# Editing a minibinder against an actinomycete universal stress protein

The surface this 63-residue binder covered on its target, a universal stress protein from Actinomycetes, ran from an aromatic helix face across a valine-rich strand to the neighbouring loops. All structures and binding effects here were computed, with nothing measured.

Target sequence: MNPTGPVLVGIDSSENAKSALRWAAGYARHVGVDVEAVIAWDVPATYGYAMVTTPDPPEYEEFAAAALRSTVLEVLGEDAAVVQRTVRGHPAQVLVEATWVASLLVVGSRGHGSWGAALLGSVSQHCVQQAHCPVVVIPHGVTA

Starting binder: MSEEENIKAVAELMEILYKKGVIDRGKFNLGEFIDEEEIEKLKKYLTEEELELARKIAEYFSQ

Here is the predicted structure of the unmutated complex.
């Protein structure tokens, strides 16, 4: 755990993640640390394996990077000094591992609400239980 | 409490927890999960004034 390390914020495409990013940026500005916005991506895998799928990892990473870039632009504008990271892996694992060098992790309580809410809700729960730095969970529905 | 006031309050609490050496674990969680159980864990480390700060933070996030 690093008290001067960056504030990490977990990004999916949800409104809750946007609120988390806004809060994280304000906090990082106040305490004088960097913001790192992290989106996890992976390739679909089926059991029986890579021989039956034809994923192209650069395409999945490119989609994640575009979504992250779009989210940062929408929430913070084009002048934001935010480090944008795409990381391959399960979202909870990616975020928890990153907390070894962070001062704070900021996540939404729930993810994309249309179909993936249960999955991303489990991400915040895993982060709360497993993170190596303090975690702020931004409630769904909190408005600025 | 405004969002900016909440940010400052969280920053203040974080500074207190770091200085007291209690921020070694991810179990001190803020925001939606800071509740009376979490505040109870902090009582052995914090003064009454510091606990009141934690309660204000919990109140903000519970709305």
């Amino acid at each position: 755990m690093n008290p001067t390390g960056p504030v990490l914020v977990g990004i999916d495409s949800s409104e809750n993640a946007k609120s988390a990013l806004r809060w994280a940026a304000g906090y990082a500005r106040h305490v004088g640390v960097d913001v790192e916005a992290v989106i996890a991506w992976d390739v679909p895998a089926t059991y029986g394996y890579a021989m039956v799928t034809t994923p192209d990892p650069p395409e999945y990473e490119e989609f994640a990077a575009a979504a992250l870039r779009s989210t940062v632009l929408e929430v913070l504008g084009e002048d934001a000094a935010v480090v944008q990271r795409t990381v391959r892996g399960h979202p909870a694992q990616v975020l928890v591992e990153a907390t070894w060098v962070a001062s704070l992790l900021v996540v939404g309580s729930r993810g994309h609400g249309s179909w993936g809410a249960a999955l991303l809700g489990s991400v915040s729960q895993h982060c709360v239980q497993q993170a190596h730095c303090p975690v702020v969970v931004i409630p769904h529905g909190v408005t600025a | 409490m405004s969002e900016e006031e909440n940010i400052k309050a969280v920053a203040e609490l974080m500074e207190i927890l770091y200085k007291k050496g209690v921020i070694d674990r991810g179990k001190f969680n803020l925001g939606e999960f800071i509740d009376e159980e979490e505040i109870e864990k902090l009582k052995k480390y914090l003064t009454e004034e510091e606990l009141e700060l934690a309660r204000k933070i919990a109140e903000y996030f519970s709305q």

The binder's first helix lay against target Trp23, Tyr27 and His30, while its long loop followed target Val135 to Val137. Each mutant was built on the best design so far, called the template. All edited positions are the binder's.

## Mutant 1: position 32

Glutamate 32 to serine left predicted binding about the same. Glu32 had hydrogen-bonded to target Ser109 and the Val137 backbone, whereas serine merely rested against Val137. Binder Leu30 also lost its bond to Val137, but binder Arg25 reached target Met1 and Trp100, perhaps compensating. The template stayed.

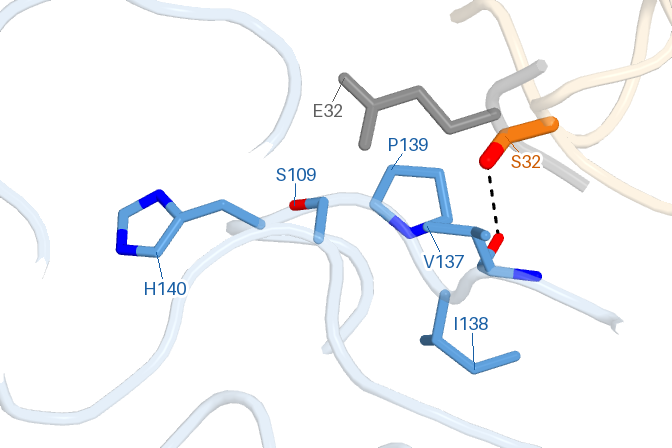
Glutamate 32 to serine near target Ser109, Val137 and Pro139, with the old side chain gray, the new one orange and target residues blue. These views use one predicted model apiece and draw its polar contacts as dashes; the text goes by what most predictions agree on, which may be fewer bonds.

## Mutant 2: positions 23, 28 and 29

Isoleucine 23 to leucine, phenylalanine 28 to isoleucine and asparagine 29 to valine together came out ahead in the prediction. Leu23 kept the contacts with target Met1 and Pro134. Phe28 had only grazed the strand, but Ile28 formed a backbone hydrogen bond with target Val135, and Val29 offered target Val128 a nonpolar partner.

Binder Lys27 gained a bond to the target's Gln129 backbone, while binder Met14 and Tyr18 lost some contacts. Beta-branched residues favor extended backbones, which may have helped the loop pair with the strand, though no edit could be credited alone. This became the template.

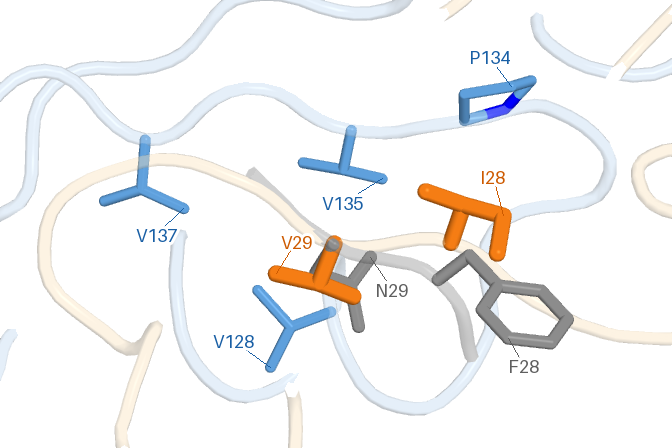
Asparagine 29 to valine and phenylalanine 28 to isoleucine beside target Val128, Pro134, Val135 and Val137.

## Mutant 3: position 26

With glycine 26 to glutamate, the design was predicted to bind better. Neither residue touched the target consistently, so contacts did not explain the gain. Replacing glycine may have restrained the loop. The edit was carried into the template.

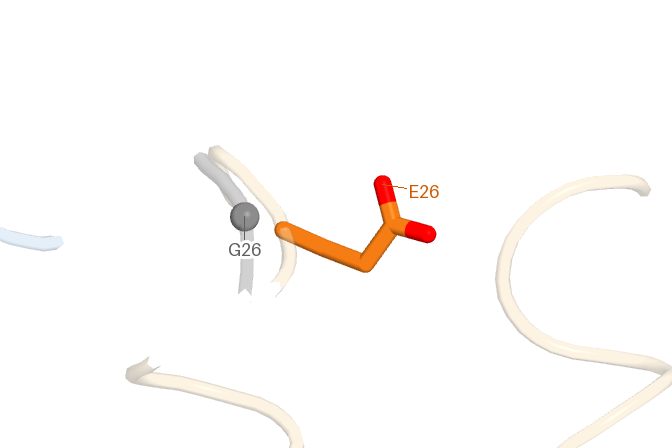
Glycine 26 to glutamate, with no target residue close enough to draw.

## Mutant 4: position 31

Glycine 31 to asparagine weakened the modelled interaction. Asparagine pressed against target Val137, which glycine had only brushed, and neighbouring binder Glu32 lost its hydrogen bonds to Ser109 and Val137. A side chain here probably displaced the loop, and the edit was dropped.

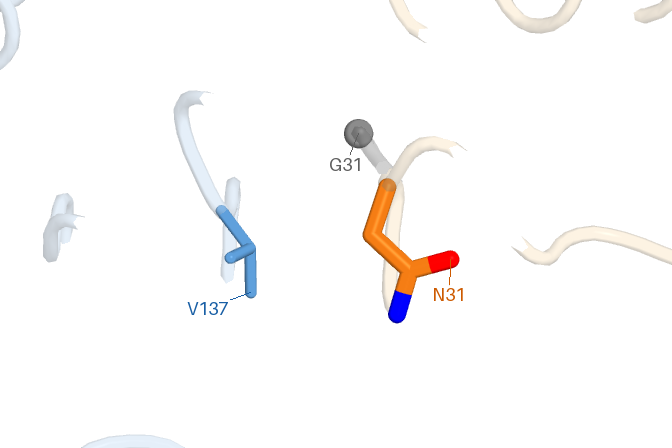
Glycine 31 to asparagine next to target Val137.

## Mutant 5: positions 30, 33 and 61

Leucine 30 to isoleucine, phenylalanine 33 to isoleucine and phenylalanine 61 to leucine ranked lower as a set. Ile30 preserved the strand pairing, but Ile33 lost target Leu119 and binder Glu32 lost its backbone bond to Val137. In the third helix, Phe61 had spanned target Trp23, Val136, Ile138 and Pro139; leucine reached only Pro139. Losing that broad aromatic cover was a plausible cause, and the template was retained.

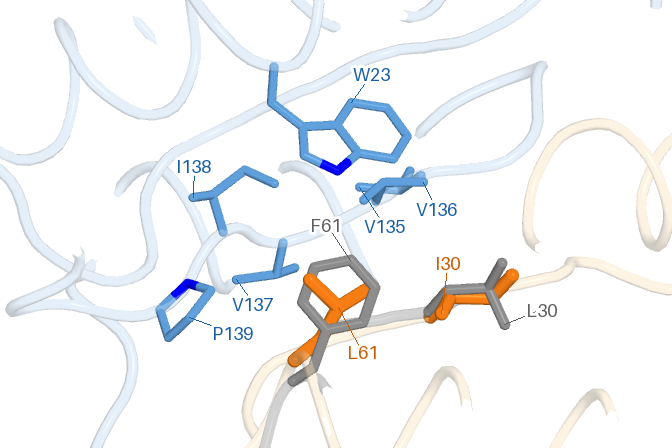
Phenylalanine 61 to leucine and leucine 30 to isoleucine with target Trp23 and Val135 through Pro139.

## Mutant 6: positions 29, 32 and 33

Valine 29 to methionine, glutamate 32 to histidine and phenylalanine 33 to glycine ranked level with the template, which stayed. Met29 still met target Val128, and His32 kept the backbone bond to Val137 but not the bond to Ser109. Gly33 gave up target Leu119 and Leu120, suggesting that this packing was dispensable, unless the other edits offset its loss.

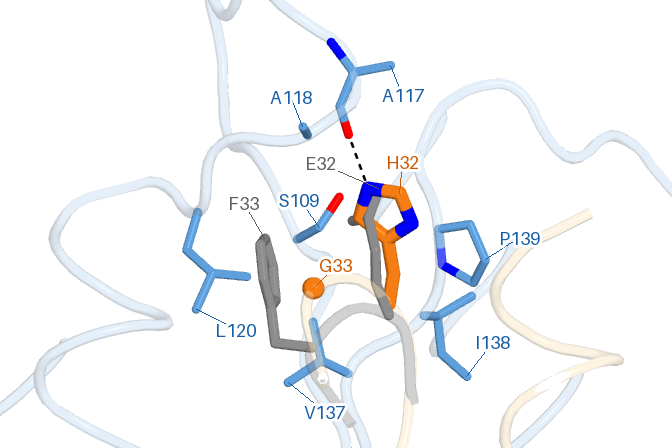
Glutamate 32 to histidine and phenylalanine 33 to glycine near target Ser109, Leu120, Val137 and Pro139.

## Mutant 7: positions 27, 29 and 32

The mutant combining lysine 27 to arginine, valine 29 to isoleucine and glutamate 32 to valine was predicted to bind more weakly. Arg27 kept the bonds to the target's Gln129 and Ala131 backbone, and Ile29 stayed on Val128. Val32 could not hydrogen-bond to Ser109, but earlier mutants had tolerated that loss, so the contacts offered no clear explanation. These edits were discarded.

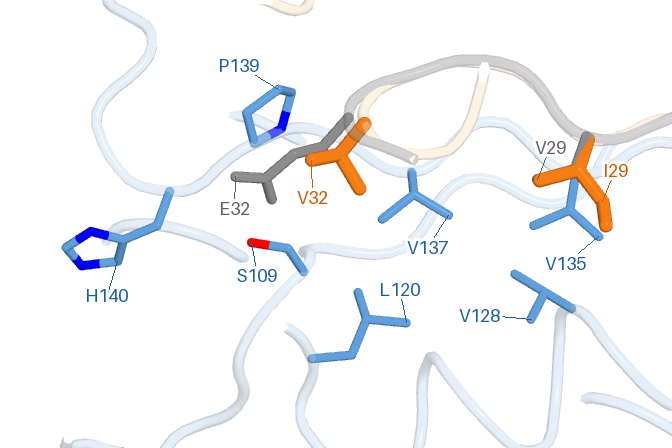
Glutamate 32 to valine and valine 29 to isoleucine near target Ser109, Val128, Val137 and Pro139.

## Mutant 8: position 18

Tyrosine 18 to arginine made no real difference to the ranking. The first-helix tyrosine had leaned on target Pro3, which arginine hardly reached, so that contact probably contributed little. The template kept tyrosine.

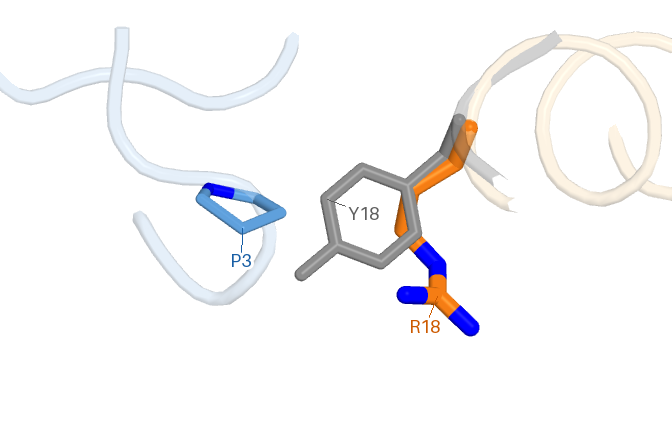
Tyrosine 18 to arginine beside target Pro3.

## Mutant 9: position 34

After isoleucine 34 to asparagine, the modelled interaction was essentially unchanged. Neither loop residue made lasting contact with the target, and the edit was not kept.

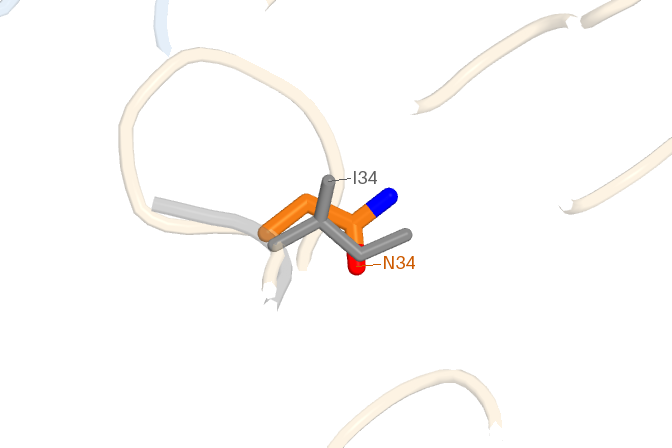
Isoleucine 34 to asparagine, with no target residue within drawing range.

## Mutant 10: positions 23, 28 and 31

Leucine 23 to glutamate, isoleucine 28 to phenylalanine and glycine 31 to phenylalanine came out far behind in the prediction. Charged Glu23 left the nonpolar target residues Met1 and Pro134. Phe28 and Phe31 touched target Pro134 and Val136, but binder positions 28 and 30 lost their backbone bonds to the strand. The bulky rings may have pried the loop away. The template stood.

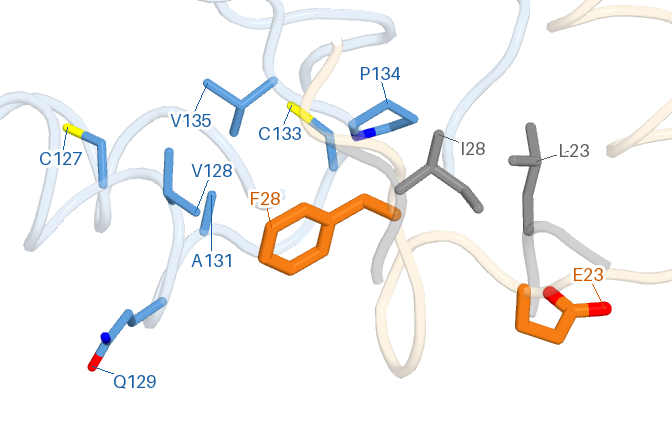
Isoleucine 28 to phenylalanine and leucine 23 to glutamate near target Val128, Pro134 and Val135.

## Mutant 11: positions 6, 7 and 28

Asparagine 6 to glutamine, isoleucine 7 to valine and isoleucine 28 to tryptophan ranked much lower and were rejected. Gln6 still hydrogen-bonded to target Trp23, Val7 touched the same helix residues as before, and Trp28 retained the Val135 backbone bond. Such similar contacts did not account for the drop, though looser packing at 7 or crowding at 28 was possible.

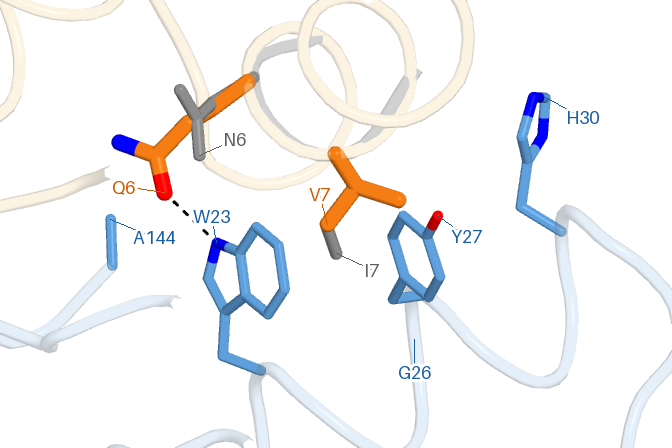
Isoleucine 7 to valine and asparagine 6 to glutamine by target Trp23, Gly26, Tyr27 and His30.

## Mutant 12: positions 10, 11 and 29

With valine 10 to alanine, alanine 11 to leucine and valine 29 to leucine, predicted binding was far worse. No reliable bound arrangement emerged, so new contacts could not be read. In the template, which was kept, Val10 and Ala11 sat against target Tyr27 and Val29 against Val128. Shrinking one helix residue while enlarging its neighbour may have spoiled the fit.

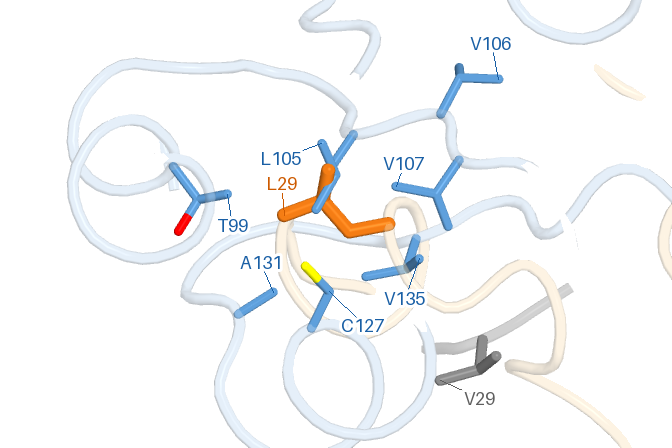
Valine 29 to leucine, laid onto the earlier design's pose, near target Leu105, Cys127 and Val135.

## Mutant 13: position 30

Leucine 30 to phenylalanine neither raised nor lowered the ranking appreciably. The backbone bonds to target Val135 and Val137 persisted, consistent with this position working mainly through its main chain. Leucine stayed in the template.

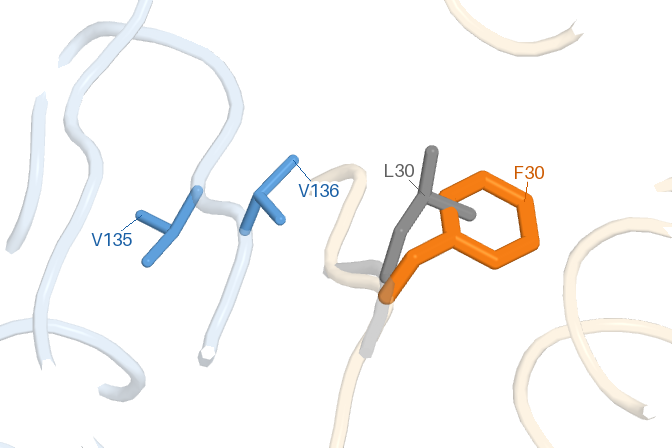
Leucine 30 to phenylalanine beside target Val135 and Val136.

## Mutant 14: position 56

Lysine 56 to arginine was predicted to bind about as well as the template. This third-helix swap preserved the charge at a site with no regular target contact, and it was not adopted.

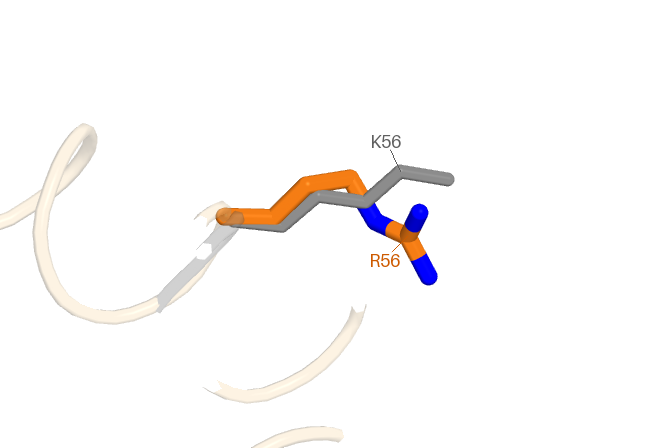
Lysine 56 to arginine, with no target residue near enough to show.

## Mutant 15: positions 7, 27 and 28

The modelled interaction got weaker with isoleucine 7 to histidine, lysine 27 to tyrosine and isoleucine 28 to phenylalanine. His7 bonded to the target's Trp23 backbone but lost His30. Tyr27 traded the Gln129 and Ala131 bonds for contacts with target Met1 and His132 through Pro134, while Phe28 kept the Val135 bond. The new contacts apparently fell short of replacing the old, and the template remained.

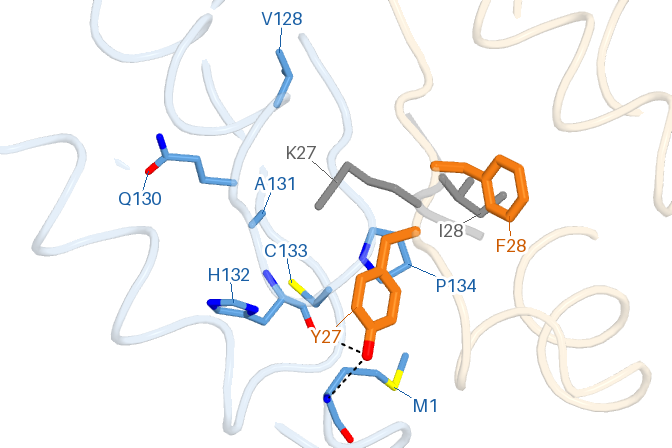
Lysine 27 to tyrosine and isoleucine 28 to phenylalanine near target Met1, His132 and Pro134.

## Mutant 16: positions 10, 11 and 27

Valine 10 to leucine, alanine 11 to glutamine and lysine 27 to threonine were together predicted to bind much more weakly. Leu10 still met target Trp23 and Tyr27, but Gln11 left Tyr27 for His30 and Val31. The shorter Thr27 kept the bond to Ala131 and lost Gln129. Either shift could have been costly, and none of the edits was kept.

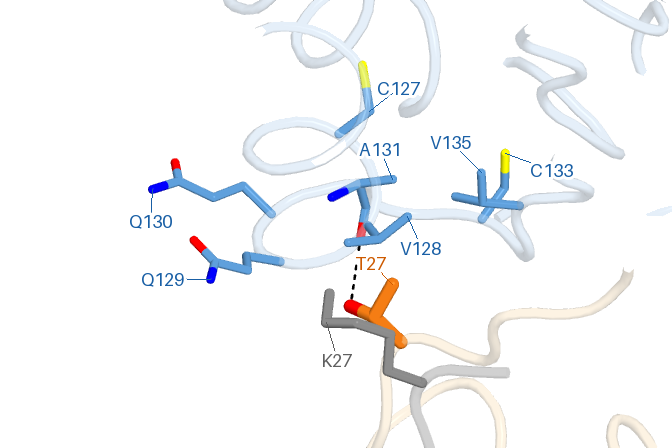
Lysine 27 to threonine near target Val128, Gln129 and Ala131.

## What this target wants from a binder

The best design was mutant 3, which carried Leu23, Glu26, Ile28 and Val29. It ranked far higher than the start, with a confidently predicted interface.

Final binder: MSEEENIKAVAELMEILYKKGVLDREKIVLGEFIDEEEIEKLKKYLTEEELELARKIAEYFSQ

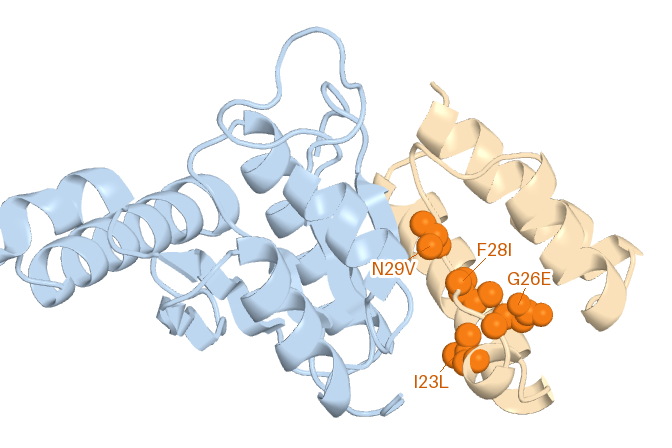
The final complex, with the target pale blue, the binder pale orange and side chains differing from the start as orange spheres.

Against the target's Trp23 and Tyr27 face, the predictions favored keeping nonpolar Ile7, Val10 and small Ala11, with Asn6 hydrogen-bonding to Trp23 and aromatic Phe61 bridging to the strand. These preferences were tentative, since those positions changed only in groups.

In the binder's loop, they favored backbone pairing from positions 28, 30 and 32 to target Val135 and Val137. That went with a hydrophobic residue at 23, glutamate over glycine at 26, lysine reaching the target backbone from 27, isoleucine at 28, valine at 29 and glycine at 31. Positions 18, 30, 32, 34 and 56 each tolerated a single substitution.

The clearest thing to avoid was a side chain at 31. Aromatic rings introduced at 28, a charge at 23 and larger residues at 11 also appeared only in lower-ranked mutants, although always alongside other edits.